Nanobody substitutions against a Streptomyces condensation domain-containing protein

The starting design is a nanobody (VHH) that sits against helices and a strand of its target, a condensation domain-containing protein from an unclassified Streptomyces. All structures and outcomes here are computed, and none has been checked by experiment.

Target sequence: MTETRAPVFGLVTPEDWYRIPLLPQERREASVAALIKRQFAGVDDQPVLKRKAEEQLLGAAEAGVEQGGVVLYLSFLEAAGIPLSASLLVTRLQRAFDSLDAVVALAGSGEVEPVRLPAAGPAARLRRTERPKQSRKLGTEFDDTIVEYFVPVPDREEVLHLTFSTPLEPIADAMVQLFDAVAGTLRWHQPTEGSAQ

Starting design: QVQLQESGGGLVQAGDSLRLSCAASGRTSSIYNMGWFRQAPGKEREFVAASGGNARYADSVKGRFTISRNNAKNTVYLQMNSLKPEDTAVYYCVALVREVNYREGSVELTDYWGQGTQVTVSS

Predicted starting complex, target first:
């Protein structure tokens, strides 16, 4: 059996979520530029604000790369220029570990529960809160609500890791229901070329 | 690589307390998190506690056990109060190491385990 190609996965996300492939760098930068062009459509003569927003989005995408992500999804509150409403980082975890229970227990810092995703199969889920990285700002920010899924990849030594986040603490339960719905759409596709012999 | 050394186990009576320690050495800068598992005779290894911003505990030990960590010394502690005979087990320290492969867009996770320390609680 050869493992020269990873399984392809599919997710169904809301139409207003933007998908940013994190690799290679050229695709990442092009995707951010396209997002900025879309977000500033009809906002003429704001070149400083546009560049600042682009720098912030590139920074977020780079942070995703530093965490080993393959794709980042972002959702914005469009009215009044309010910031990010949600994010999803997708990461491929290579299985160099002996115990998945140890990985889930030590990688997360929230309540862990076993779940079964309708198409993707058994998984581990946790929900936690986290002070934002900018939390050094005193007294002015809500905690982020984080939902994580660890989904073993069939017939491979990999785990797909989904990290959902929202800063919208007052509606966190509703956002978590949305995150769970998105995770529930996860499914595997097998490459048809290079089938194991 | 990471090496883990547990200490503080022993024989105690029900209701007693013990404090376990686990010191990490080697490439400790890549340690992502640390925690404790245990294995009673004839049973599978089970989670006990994990450190972090919000420490986590198995239901069977909540309110009795407390995990703490000294990051400067790469040492994790397990304070075990109100010990019961069912807490009798070999206690293992576990460290999770996280390495990112930027080229492939993947993360390699490795769990390192100590040799274990015996805790025996007599009635």

Residues are numbered sequentially along each chain, not by an antibody scheme. The target helix spanning D101 to A107 lies against binder Y32 and N33 from CDR1, F37 and F47 from the framework, and V94, L96 and L109 from CDR3. Binder R56, in CDR2, reaches the end of that helix and the loop after it. CDR3 also meets the target helix at V65 to Q67, pairs with the target strand at R92 to Q94, and continues to the target loop at A96 to S99. Each variant is compared with its parent, the best design up to that point.

1. R98M is predicted to be deleterious. In the parent, this CDR3 arginine donates a hydrogen bond to the backbone of target Q67. Methionine is also long and flexible, but its side chain has no donor and finds no lasting contact. Binder L109 gains packing against target F97, which apparently does not make up for the lost bond.

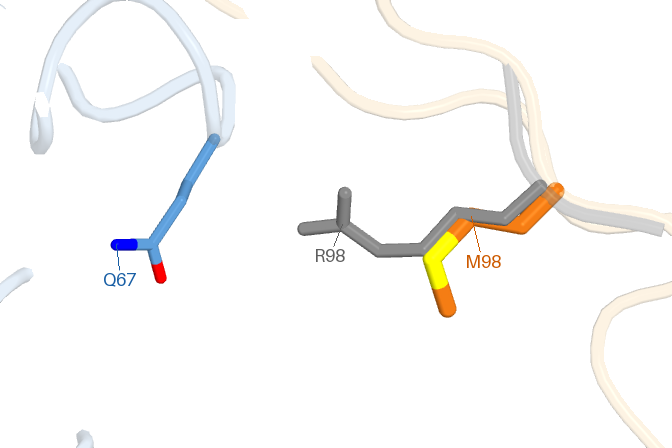
R98M beside target Q67, with the old side chain in gray, the new one in orange and target residues in blue. These views use one predicted model apiece and draw its polar contacts as dashes; a bond that most other predictions lack is treated as absent in the text.

2. With R98V, predicted affinity is lower. Valine is short, branched and nonpolar, so it cannot reproduce the arginine's hydrogen bond to the target Q67 backbone. That is a plausible cause, although the variant cannot be placed reliably enough to describe its contacts.

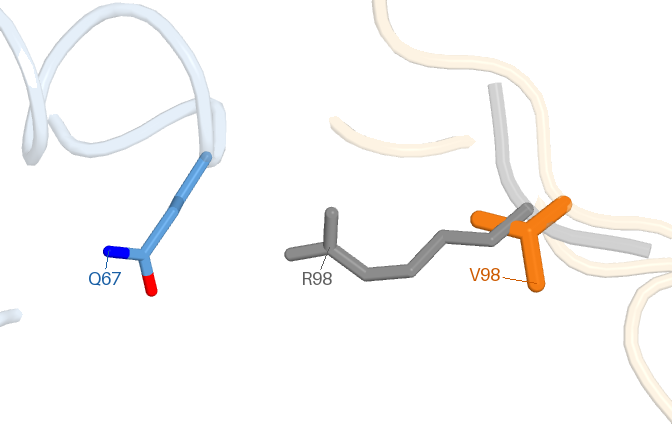
R98V shown with target Q67.

3. L96K gives a much poorer predicted binder. The parent's CDR3 leucine rests on target V103, L106 and A107, a nonpolar face of the helix. The variant's placement is uncertain, but burying a charged amine there, with no partner to replace the water it loses, would be expected to cost a great deal.

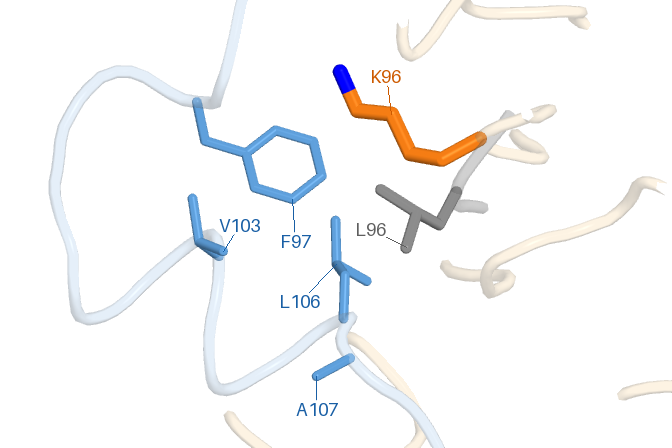
L96K with target F97, V103, L106 and A107.

4. V100D lowers predicted affinity. The CDR3 valine lies against target Q67, and no dependable pose emerges for the aspartate variant. The two side chains are similar in size, which suggests that the trouble lies in exchanging a nonpolar contact for a negative charge, possibly made worse by nearby target E66.

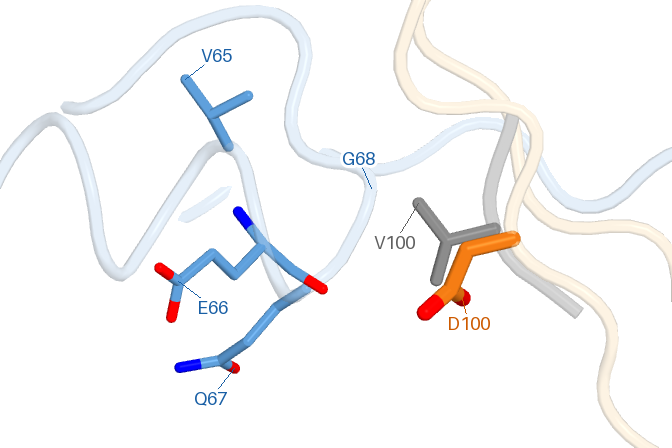
V100D next to target V65, E66, Q67 and G68.

5. Y32L, in CDR1, is predicted to be deleterious. Leucine touches target A107, just as tyrosine does. Elsewhere, binder R98 gains packing against target Q67 while binder V100 loses it, and binder E108 picks up target Q94. These shifts offer no clear explanation, though the broad aromatic ring may cover the helix end better.

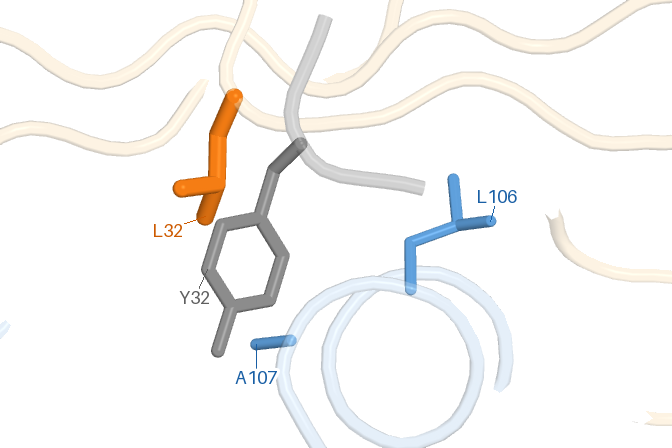
Y32L against target L106 and A107.

6. Y102I is predicted to be beneficial. Tyrosine at this CDR3 position contacts target V65 and E66, whereas isoleucine contacts V65 alone. A compact aliphatic side chain may fit the target valine more neatly than the ring does, but the contacts alone do not account for the gain. This variant becomes the parent.

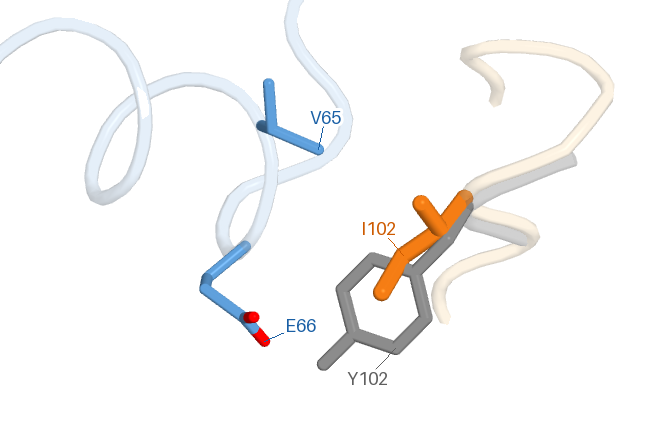
Y102I alongside target V65 and E66.

7. For R98Y, predicted affinity is far lower than the new parent's. Arginine hydrogen-bonds to the target Q67 backbone, while the tyrosine variant has no trustworthy pose. Tyrosine can donate a hydrogen bond, but its hydroxyl is fixed on a rigid ring and probably cannot go where the flexible arginine puts its charged tip.

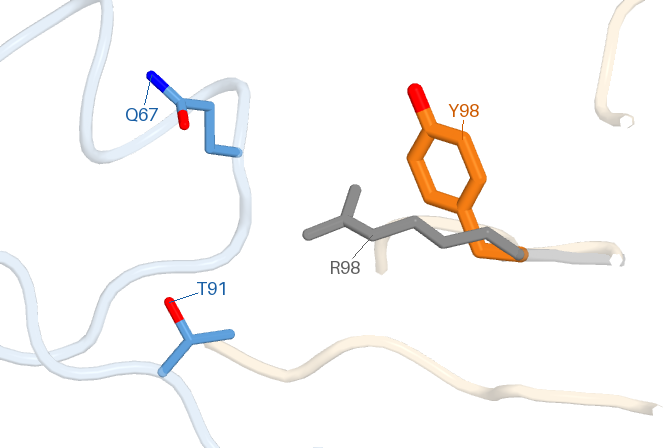
R98Y with target Q67 and T91.

8. R98E is predicted to be strongly deleterious. The variant's position on the target is unresolved, so the explanation rests on chemistry. Glutamate reverses the charge and replaces donors with acceptors, a poor match for the backbone carbonyl of target Q67 that arginine presumably engages.

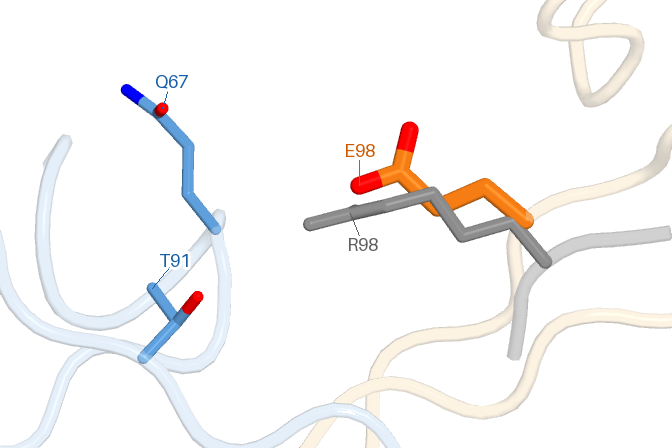
R98E near target Q67 and T91.

9. S106Y makes a better predicted binder. The position lies in CDR3, beside the stretch that pairs with the target strand. In the current parent, serine touches only target Q94, while tyrosine lies against both R92 and Q94. The ring likely helps by giving those long side chains a flat surface to rest on. S106Y is carried forward with Y102I.

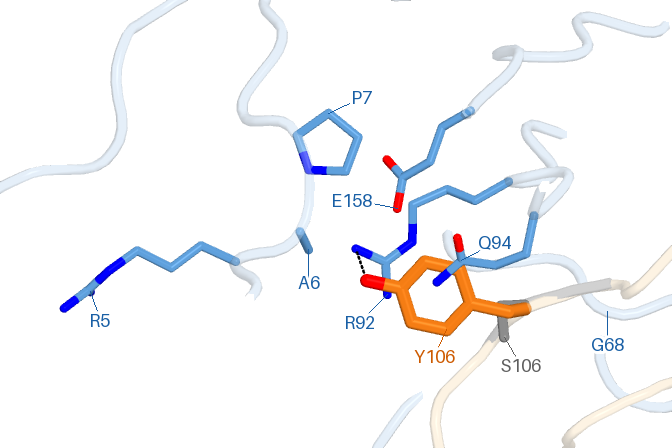
S106Y among target residues including P7, G68, R92, Q94 and E158.

10. R98E, now made on the parent carrying S106Y, again has much lower predicted affinity. Arginine both packs against target Q67 and bonds to its backbone, whereas glutamate holds no consistent contact. Farther away, binder K62 loses its salt bridge to target E111, and binder D59 is no longer close to that same like-charged residue. The charge reversal may therefore disturb how the whole nanobody sits.

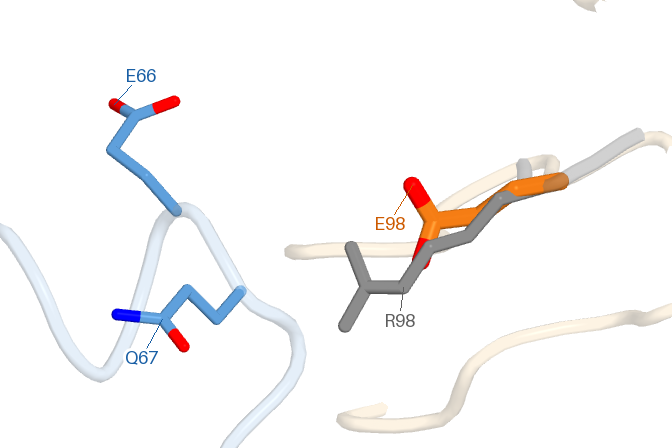
R98E shown with target E66 and Q67.

11. D111L, near the end of CDR3, raises predicted affinity. Aspartate contacts target F97 and D98 and hydrogen-bonds to the backbone of D98 and S99, but it also brings its negative charge close to that of D98. Leucine gives up those bonds and nestles against target F97, S99, A102 and V103, while binder W113 gains a hydrogen bond to target D98. Relief of repulsion, added nonpolar packing and the new bond could all contribute. The substitution joins the parent.

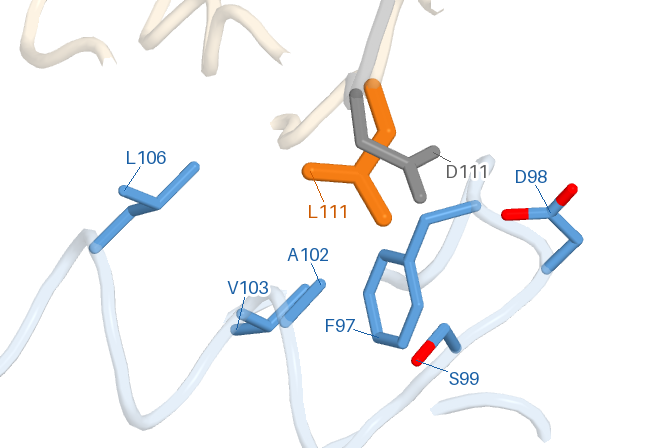
D111L with target F97, D98, S99, A102, V103 and L106.

12. R56G yields a poorer predicted binder. The CDR2 arginine bonds to the backbone of target A105 and G110 and leans on G110. Glycine, with no side chain, keeps none of this. Binder A50 gains a contact with target L106, and binder D59 no longer sits near the like charge of target E111, but these changes seem too small to offset the lost bonds.

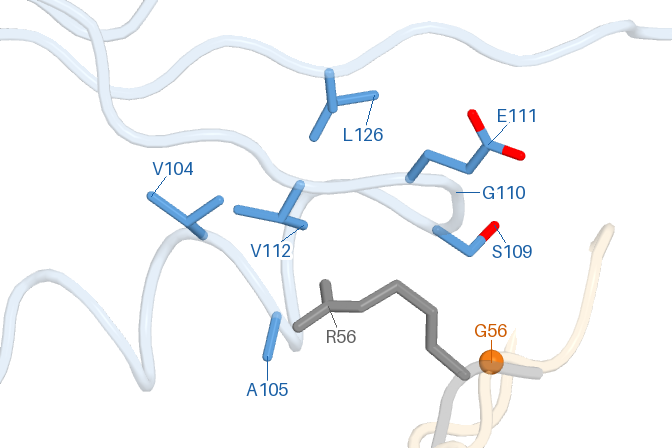
R56G beside target residues including A105, S109, G110 and E111.

13. Predicted affinity is lower with V94I, at the base of CDR3. Valine and isoleucine both touch target L106, so the contacts leave the result unexplained. One possibility is that the space against the helix is already filled and the extra carbon crowds it.

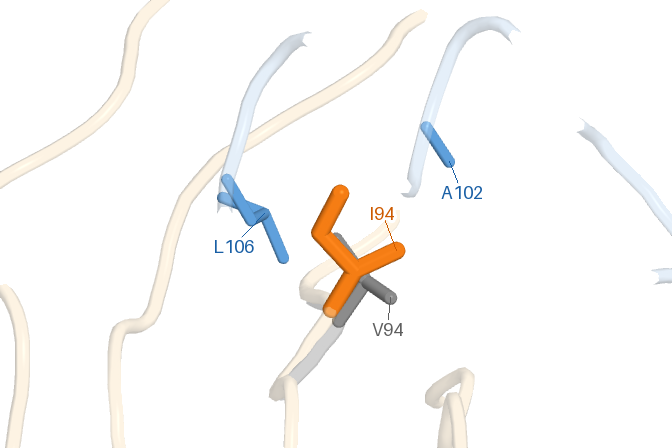
V94I facing target A102 and L106.

14. V100L is predicted to be deleterious. Leucine contacts target E66 in place of the Q67 that valine touches. Binder E108 gains packing and a salt bridge with target R95, without rescuing the variant. Taken with V100D, this suggests that nonpolar character is not enough here and that valine's short, branched shape also matters.

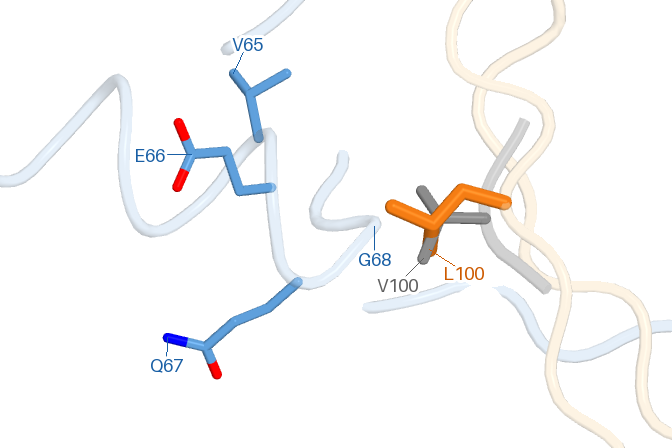
V100L next to target V65, E66, Q67 and G68.

15. I102R is predicted to be neutral. Arginine keeps the isoleucine's contact with target V65 and adds one with E66, though no salt bridge appears. Since tyrosine also touches E66, avoiding that residue is unlikely to explain the benefit of Y102I. The position may simply accommodate nonaromatic side chains better. The parent keeps isoleucine.

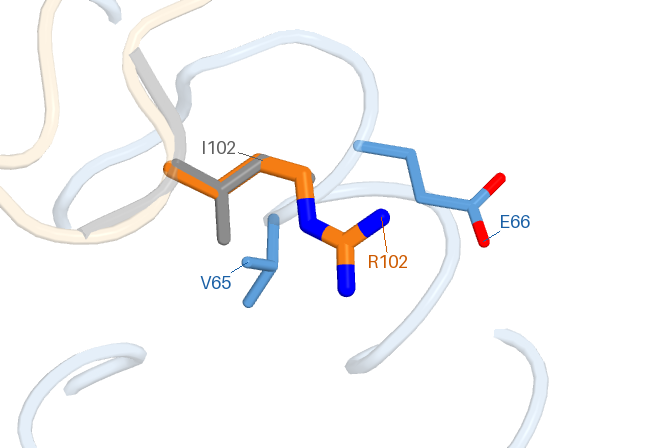
I102R alongside target V65 and E66.

16. N54Y, in CDR2, leaves predicted affinity about the same. Asparagine only grazes target T129, while tyrosine lies against target G110 and hydrogen-bonds to E111. The added contacts bring no evident advantage, perhaps because water competes well for polar groups at the edge of the interface. The substitution is not kept.

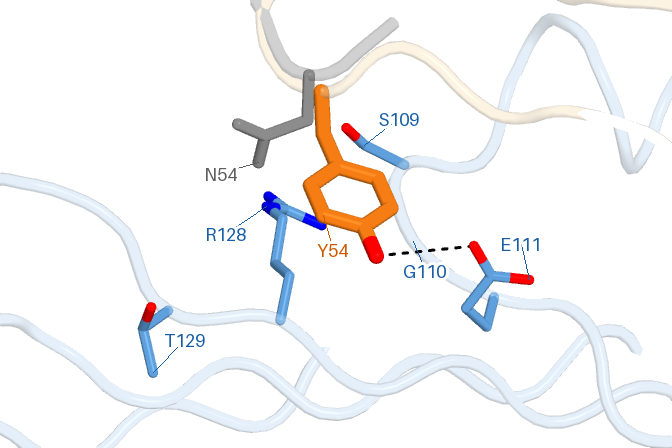
N54Y with target S109, G110, E111, R128 and T129.

The best design overall is variant 11, which combines Y102I, S106Y and D111L. It is a far better predicted binder than the starting design, and its interface is modelled with confidence.

Final design: QVQLQESGGGLVQAGDSLRLSCAASGRTSSIYNMGWFRQAPGKEREFVAASGGNARYADSVKGRFTISRNNAKNTVYLQMNSLKPEDTAVYYCVALVREVNIREGYVELTLYWGQGTQVTVSS

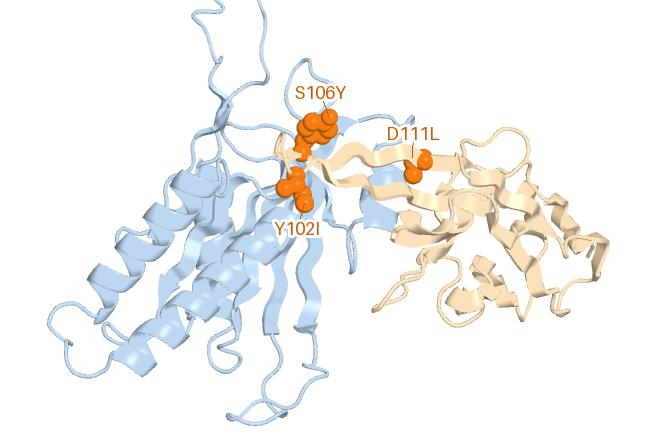
The whole final complex, with the target in pale blue, the binder in pale orange and the side chains changed by Y102I, S106Y and D111L as orange spheres.

Against this target, the predictions favor closely fitted nonpolar side chains over target F97 and the helix face formed by A102, V103, L106 and A107. Binder V94, L96, L109 and L111 supply them, with aromatic Y32 at the helix end. Leucine is preferred to lysine at binder position 96 and to aspartate at 111, while even the small enlargement to isoleucine at 94 is disfavored, as is leucine at 32. Binder N33, F37, F47 and W113 also contact this helix, and V107 and L109 pair with the target strand through their backbones, but none of these six is tested by substitution.

Around that core, the predictions favor arginines that reach the target backbone at helix ends: binder R98 to target Q67, and binder R56 to target A105 and G110. Every replacement tried at either position lowers predicted affinity, and glutamate or tyrosine at 98 does so severely. Tyrosine at binder position 106 suits target R92 and Q94, and valine at 100 suits target Q67 better than aspartate or leucine does. There is more latitude at binder position 102, where isoleucine improves on tyrosine and arginine does about as well as isoleucine, and at 54, where asparagine and tyrosine are comparable. The changes most worth avoiding are placing a charge against the nonpolar helix face and removing the arginines that bond to the target backbone.